Client: The target is a TonB C-terminal domain-containing protein from Pseudomonadota: MLTALLAAVLIQTAPAPSPPPVVWAEPPRVETPPKALEAGASGSVVLRCVFMENGAATNCVVVSETPAGMGFGREAIRGVRTARAQPGQTGPREVRLNFSTR

The starting antibody Fv is: VH: QVQLVQSGAEVKKPGASVKVSCKGSGYTFADHGIHWVRQAPGQRLEWIGEIYPGFGQIKYNQKFKGRVTLTVDISASTAYMELSSLRSEDTAVYYCARTDEGEDGREGFAIWGQGTLVTVSS VL: DVVMTQSPLSLPVTPGEPASISCRSSQSLLFRDDDNYLNWYLQKPGQSPQLLIYGASNRASGVPDRFSGSGSGTDFTLKISRVEAEDVGVYYCMQDFYRSDTFGQGTKVEIK

This is the structural model for those sequences.
């Protein structure tokens, strides 16, 4: 932290911390998968995607899926296909998608 | 890499019980559900049930409810299927299987055990 | 339960020729507007089943390009563009949309 502030212009580093979560212009569209819904199971998926300048999420892979084997990862991948991040958020990012039962 | 290894063949009499084991290796056992499928001679594959070790959730095919018990020993990375009140029509190869978590999130039963022949005869 | 019906049940083939197997589900396997919970397996003689296709049209890892799946809703097709000797065995479709997973009767593919 302190060493990152050494350069002559280093003091204009952003106040406070790490990059915020992705801010969506069009949020991911997810629904609880059929087997999970039938079981009453909630789930969580972490994806790693590369965000383009137009906000599209590309090259998404499942980093973690809890629980596995109920279709949450598959539906997370599908759910981000139509999502769009707001401008200024290009490059690799992790995103978490949560699935809850009603 | 990821493997499911099942216990050996069994010969049983009608009315007995059988317990087949399925040991997983090459992955974190608690993170994946185990499914059980059987195949009687000359018959189609038939799904028996599933167990999710990390969440303790169990689901049975209604056909077997009351006769089948699925359990796990997470510390031994082993799933078990016990079938009671055996009948001659329970003669089959019993498989364990699990899904694989590919880059696209979900796949059918990608990993299968080698099968365990259970023979029920007088 | 969802009934899965395969056609044909026996399919003698000549190596190098195409093959096609049909699978029909008694209920729709389409989730939302584009995700079909339909899988294809091959069981080679004396072996455990192996996954070929998931989600109706996606090849599993290591499956050759000659295998392809298509269809949606209730009607699905597995095609082999050029059958090889190693492709003999019984092909099963399976639905994993409804909690009690069900398999088709199988299609035995064998060399003429």

Consultant: The structures and binding effects here are model predictions, so experiments might show otherwise.

Client: Numbering each chain sequentially, does VH E101Y/VL D35W leave binding unchanged?

Consultant: No, predicted binding drops sharply. In the starting design, VL Asp35 in CDR-L1 forms salt bridges with target Arg74 and Arg78, while VH Glu101 in CDR-H3 sits near the like-charged target Glu65. The variant cannot be placed reliably on the target. Losing the salt bridges is a plausible cause, but the two mutations are not separated.

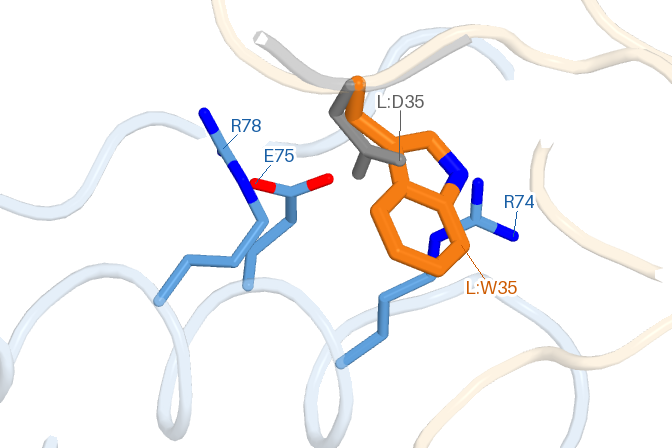
VL D35W overlaid on the earlier pose, with the old side chain gray, the new one orange, and target Arg74, Glu75 and Arg78 blue. Only one of the repeated predictions is pictured each time, with dashes for its possible hydrogen bonds; the text goes by what most predictions agree on, which may be fewer bonds.

Client: Is the VL D96P variant predicted to be the better binder?

Consultant: No, it is predicted to be far worse, with no dependable binding mode. VL Asp96 in CDR-L3 only grazes target Lys35, so its contacts explain little. Proline restricts the backbone and may distort the loop.

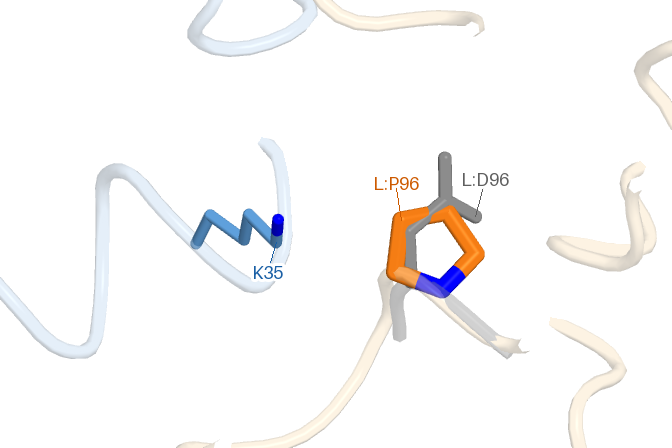
VL D96P overlaid on the earlier pose, beside target Lys35.

Client: True or false: VH H32Y/VL D96E would favor binding.

Consultant: False; predicted binding is about the same, so the start remains the working design. VH His32 in CDR-H1 rests against target Ala68, whereas tyrosine finds no lasting contact, which suggests this contact is dispensable. VL Glu96 keeps aspartate's charge and its glancing contact with target Lys35.

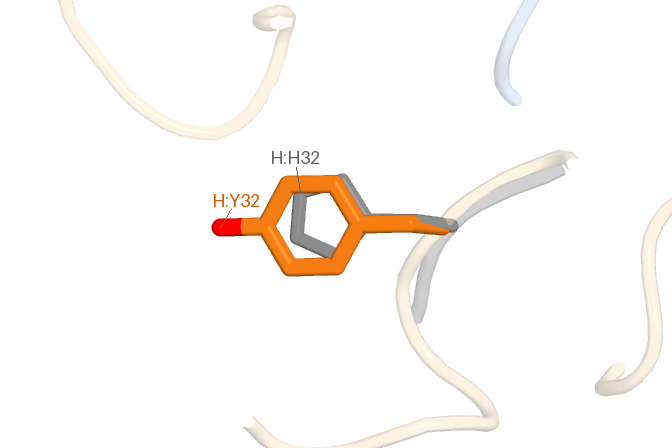
VH H32Y, with the old binder overlaid on the new pose and no target residue near enough to draw.

Client: Is VH F109I/VL R99I harmful or helpful?

Consultant: Helpful, according to the prediction, and both mutations enter the working design. In CDR-L3, VL Arg99 forms a salt bridge with target Glu38. Isoleucine gives that up, but lies against target Glu38 and Ala39 and hydrogen-bonds to that glutamate through its own backbone. A compact nonpolar side chain may suit this helical patch. VH residue 109 in CDR-H3 has no persistent target contact in either form, though it could contribute indirectly.

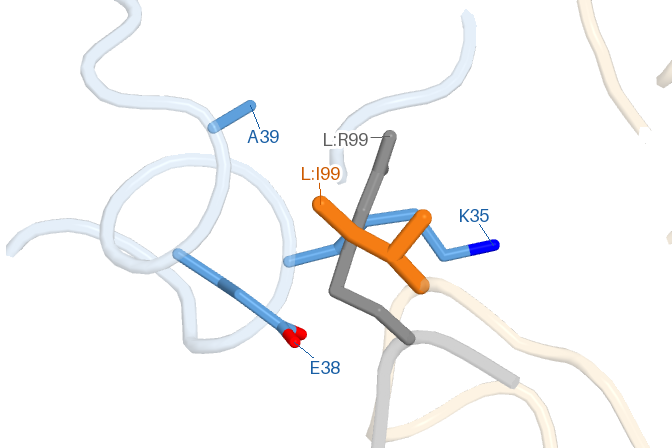
VL R99I beside target Lys35, Glu38 and Ala39.

Client: Is VH G105Q expected to enhance or reduce affinity?

Consultant: It is expected to enhance it, and it joins the working design. VH Gly105 in CDR-H3 hardly reaches target Val62, Gly73 and Arg74. Glutamine settles against target Val62 and Ile77, probably filling space that glycine leaves empty.

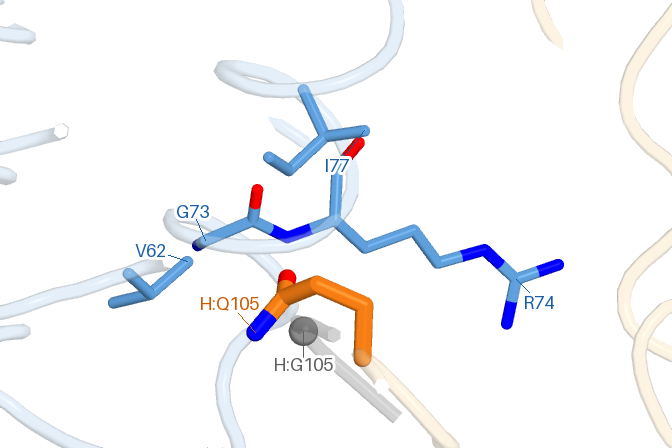
VH G105Q among target Val62, Gly73, Arg74 and Ile77.

Client: Does VH H32N/VL D35Y leave binding unchanged?

Consultant: No, modelled binding falls far below the working design's, and no reliable complex emerges. VH His32 only brushes target Ala68, so suspicion falls on replacing VL Asp35: tyrosine has no negative charge to offer target Arg74 and Arg78.

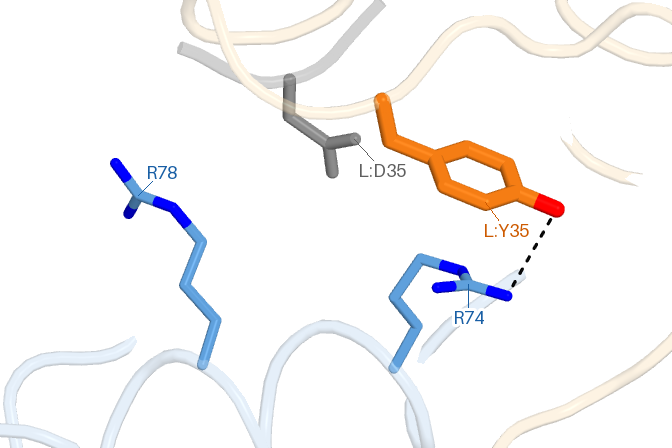
VL D35Y beside target Arg74 and Arg78.

Client: Is VL F31E predicted to bind better?

Consultant: No, it is predicted to bind far worse, with its placement uncertain. VL Phe31 in CDR-L1 covers target Glu31, Pro33 and Pro34. Aromatic rings stack well on prolines, whereas glutamate would lose that fit and bring negative charge near target Glu31 and Glu75.

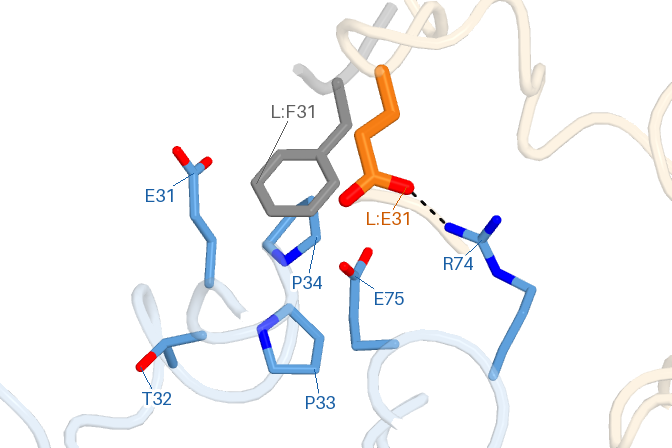
VL F31E near target Glu31, Pro33, Pro34 and Glu75.

Client: True or false: relative to the working design, VH Y52W would favor binding.

Consultant: False; it is predicted to disfavor binding. VH Tyr52 in CDR-H2 leans on target Ala68 and hydrogen-bonds to the backbone of target Gly69. Tryptophan instead bonds to the backbone of target Ala68 and contacts target Met70. The larger ring may fit this target loop less comfortably.

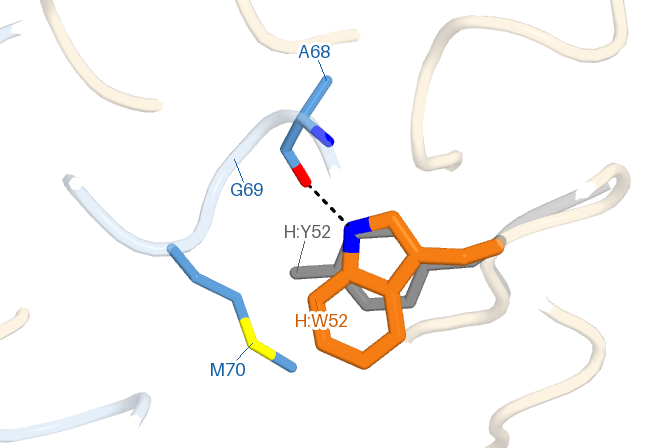
VH Y52W beside target Ala68, Gly69 and Met70.

Client: Is VL I99Q harmful or helpful?

Consultant: Very harmful, by the prediction. Glutamine only skims target Glu38, losing isoleucine's backbone hydrogen bond and its packing against target Glu38 and Ala39. As a single mutation, it shows that this position matters in the model, probably through nonpolar packing.

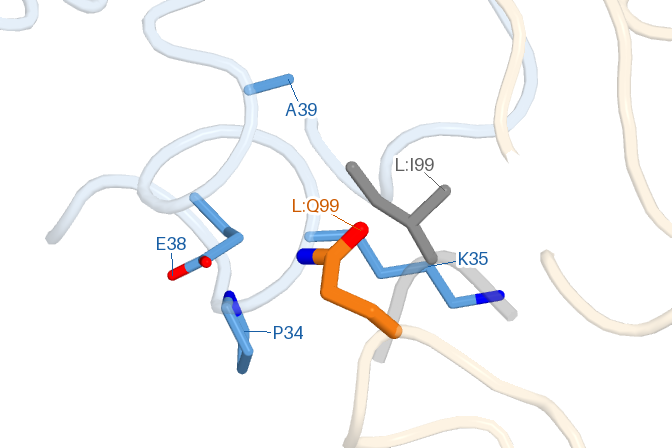
VL I99Q near target Pro34, Lys35, Glu38 and Ala39.

Client: Is VH Y52W/VL D35L expected to enhance or reduce affinity?

Consultant: It is expected to reduce it greatly, leaving no trustworthy pose. The tryptophan is already unfavorable alone, and leucine probably adds to the damage. It is roughly aspartate's shape but cannot form salt bridges with target Arg74 and Arg78.

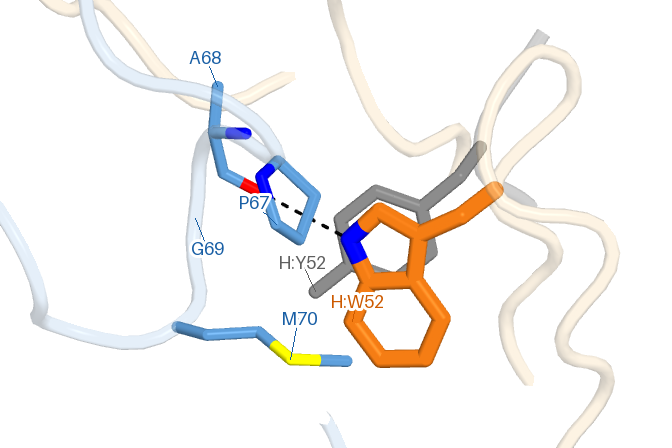
VH Y52W beside target Pro67, Ala68, Gly69 and Met70.

Client: Does VH H32M/VL D35W leave binding unchanged?

Consultant: No, computed binding goes down steeply, and the new contacts cannot be read reliably. VH His32 has little contact to lose, while VL Asp35 again gives up its arginine partners. Every variant replacing that aspartate fares badly, although each carries a second mutation.

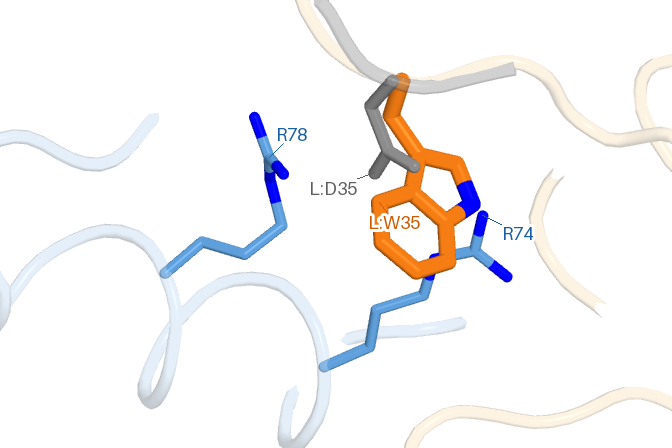
VL D35W overlaid on the earlier pose, beside target Arg74 and Arg78.

Client: Is the VL F31V/I99N variant predicted to be the better binder?

Consultant: No, it is predicted to be much worse, without a settled pose. Valine is probably too short to cover target Pro33 and Pro34 as phenylalanine does, and asparagine is a polar substitute for isoleucine at target Glu38 and Ala39. Either or both could be responsible.

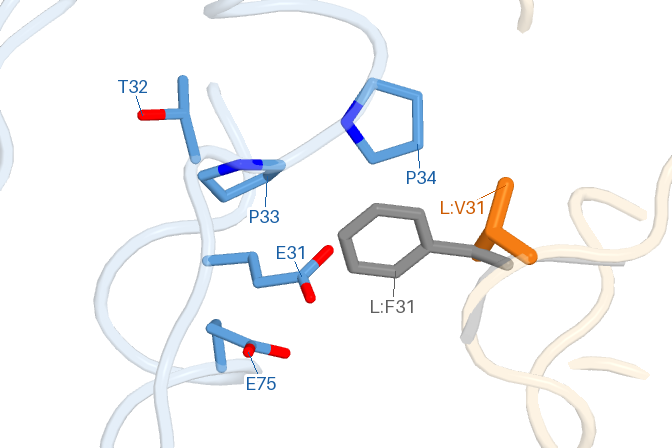
VL F31V overlaid on the earlier pose, near target Glu31, Pro33 and Pro34.

Client: True or false: VH Y52F/E101D would favor binding.

Consultant: False; predicted binding is essentially unaffected, and the working design stays. VH Phe52 still rests on target Ala68, and VH Asp101 remains near target Glu65. Both positions lose their hydrogen bonds to the backbone of target Gly69, suggesting that ring fit matters more than the hydroxyl at VH position 52.

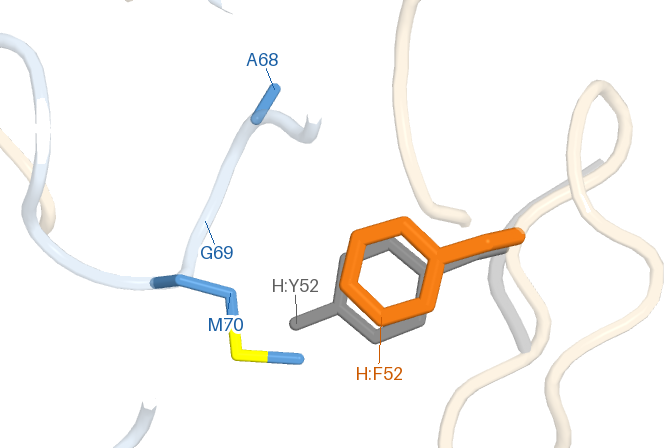
VH Y52F beside target Ala68, Gly69 and Met70.

Client: Is VL F31Y/Y37K harmful or helpful?

Consultant: Severely harmful in the model, which finds no convincing complex. VL Tyr37 in CDR-L1 lies against target Pro34 and Arg74, and lysine would replace its ring with a positive charge near that arginine. The added hydroxyl at VL position 31 might also crowd the target prolines, but the effects cannot be separated.

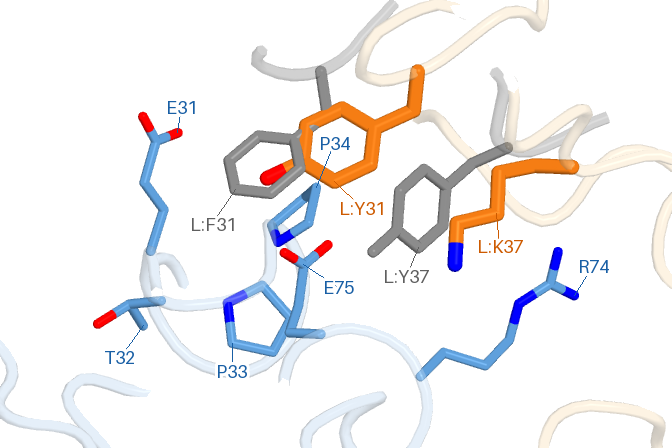
VL F31Y/Y37K near target Glu31, Pro33, Pro34, Arg74 and Glu75.

Client: Is VH F55D/Q105Y expected to enhance or reduce affinity?

Consultant: It is expected to enhance it, and both mutations are kept. In CDR-H2, VH Phe55 contacts target Pro67, while aspartate hydrogen-bonds to the backbone of target Ala68. VH Tyr105 keeps glutamine's contact with target Val62, trades target Ile77 for Glu65 and Gly73, and hydrogen-bonds to that glutamate. VH Asp104 also gains a salt bridge with target Arg81. Tyrosine's broad ring and polar tip may suit this site, but neither mutation can take sole credit.

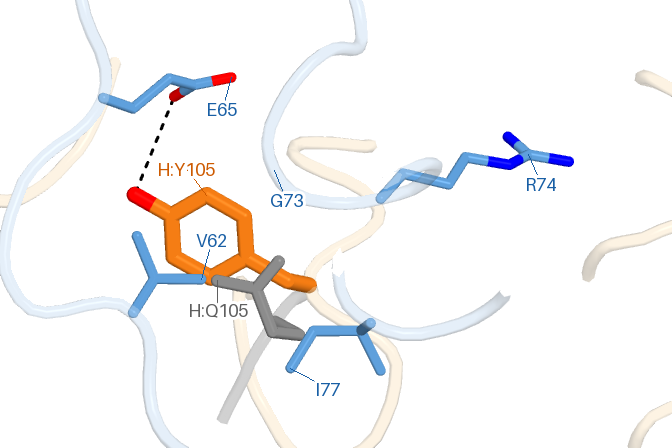
VH Q105Y among target Val62, Glu65, Gly73, Arg74 and Ile77.

Client: Which design ranks best overall?

Consultant: The one carrying VH F55D/G105Y/F109I and VL R99I, predicted to bind far better than the start: VH: QVQLVQSGAEVKKPGASVKVSCKGSGYTFADHGIHWVRQAPGQRLEWIGEIYPGDGQIKYNQKFKGRVTLTVDISASTAYMELSSLRSEDTAVYYCARTDEGEDYREGIAIWGQGTLVTVSS VL: DVVMTQSPLSLPVTPGEPASISCRSSQSLLFRDDDNYLNWYLQKPGQSPQLLIYGASNRASGVPDRFSGSGSGTDFTLKISRVEAEDVGVYYCMQDFYISDTFGQGTKVEIK

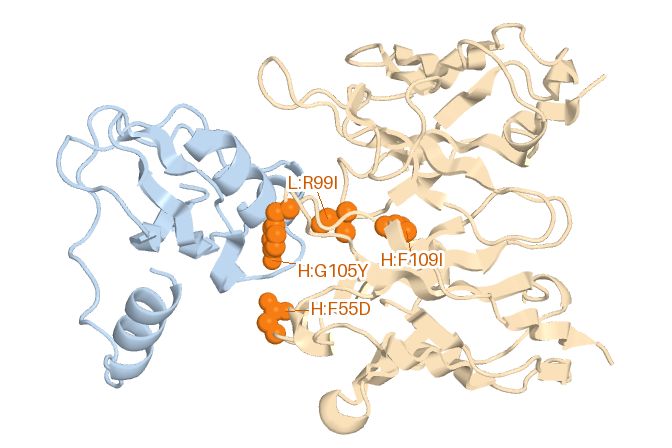
The whole final complex, with the target pale blue, the binder pale orange and side chains that differ from the start as orange spheres.

Client: What does this target want from a binder?

Consultant: On VL, the predictions favor an acidic Asp35 facing target Arg74 and Arg78, aromatic Phe31 and Tyr37 around target Pro34, and nonpolar Ile99 against target Glu38 and Ala39. On VH, they favor a side chain at 105 that reaches target Val62, best as tyrosine together with VH Asp55, and tyrosine or phenylalanine at 52 against target Ala68.

They disfavor glutamate at VL 31, proline at VL 96, glutamine at VL 99 and tryptophan at VH 52. From paired mutations only, they also argue against uncharged replacements for VL Asp35 and lysine at VL 37.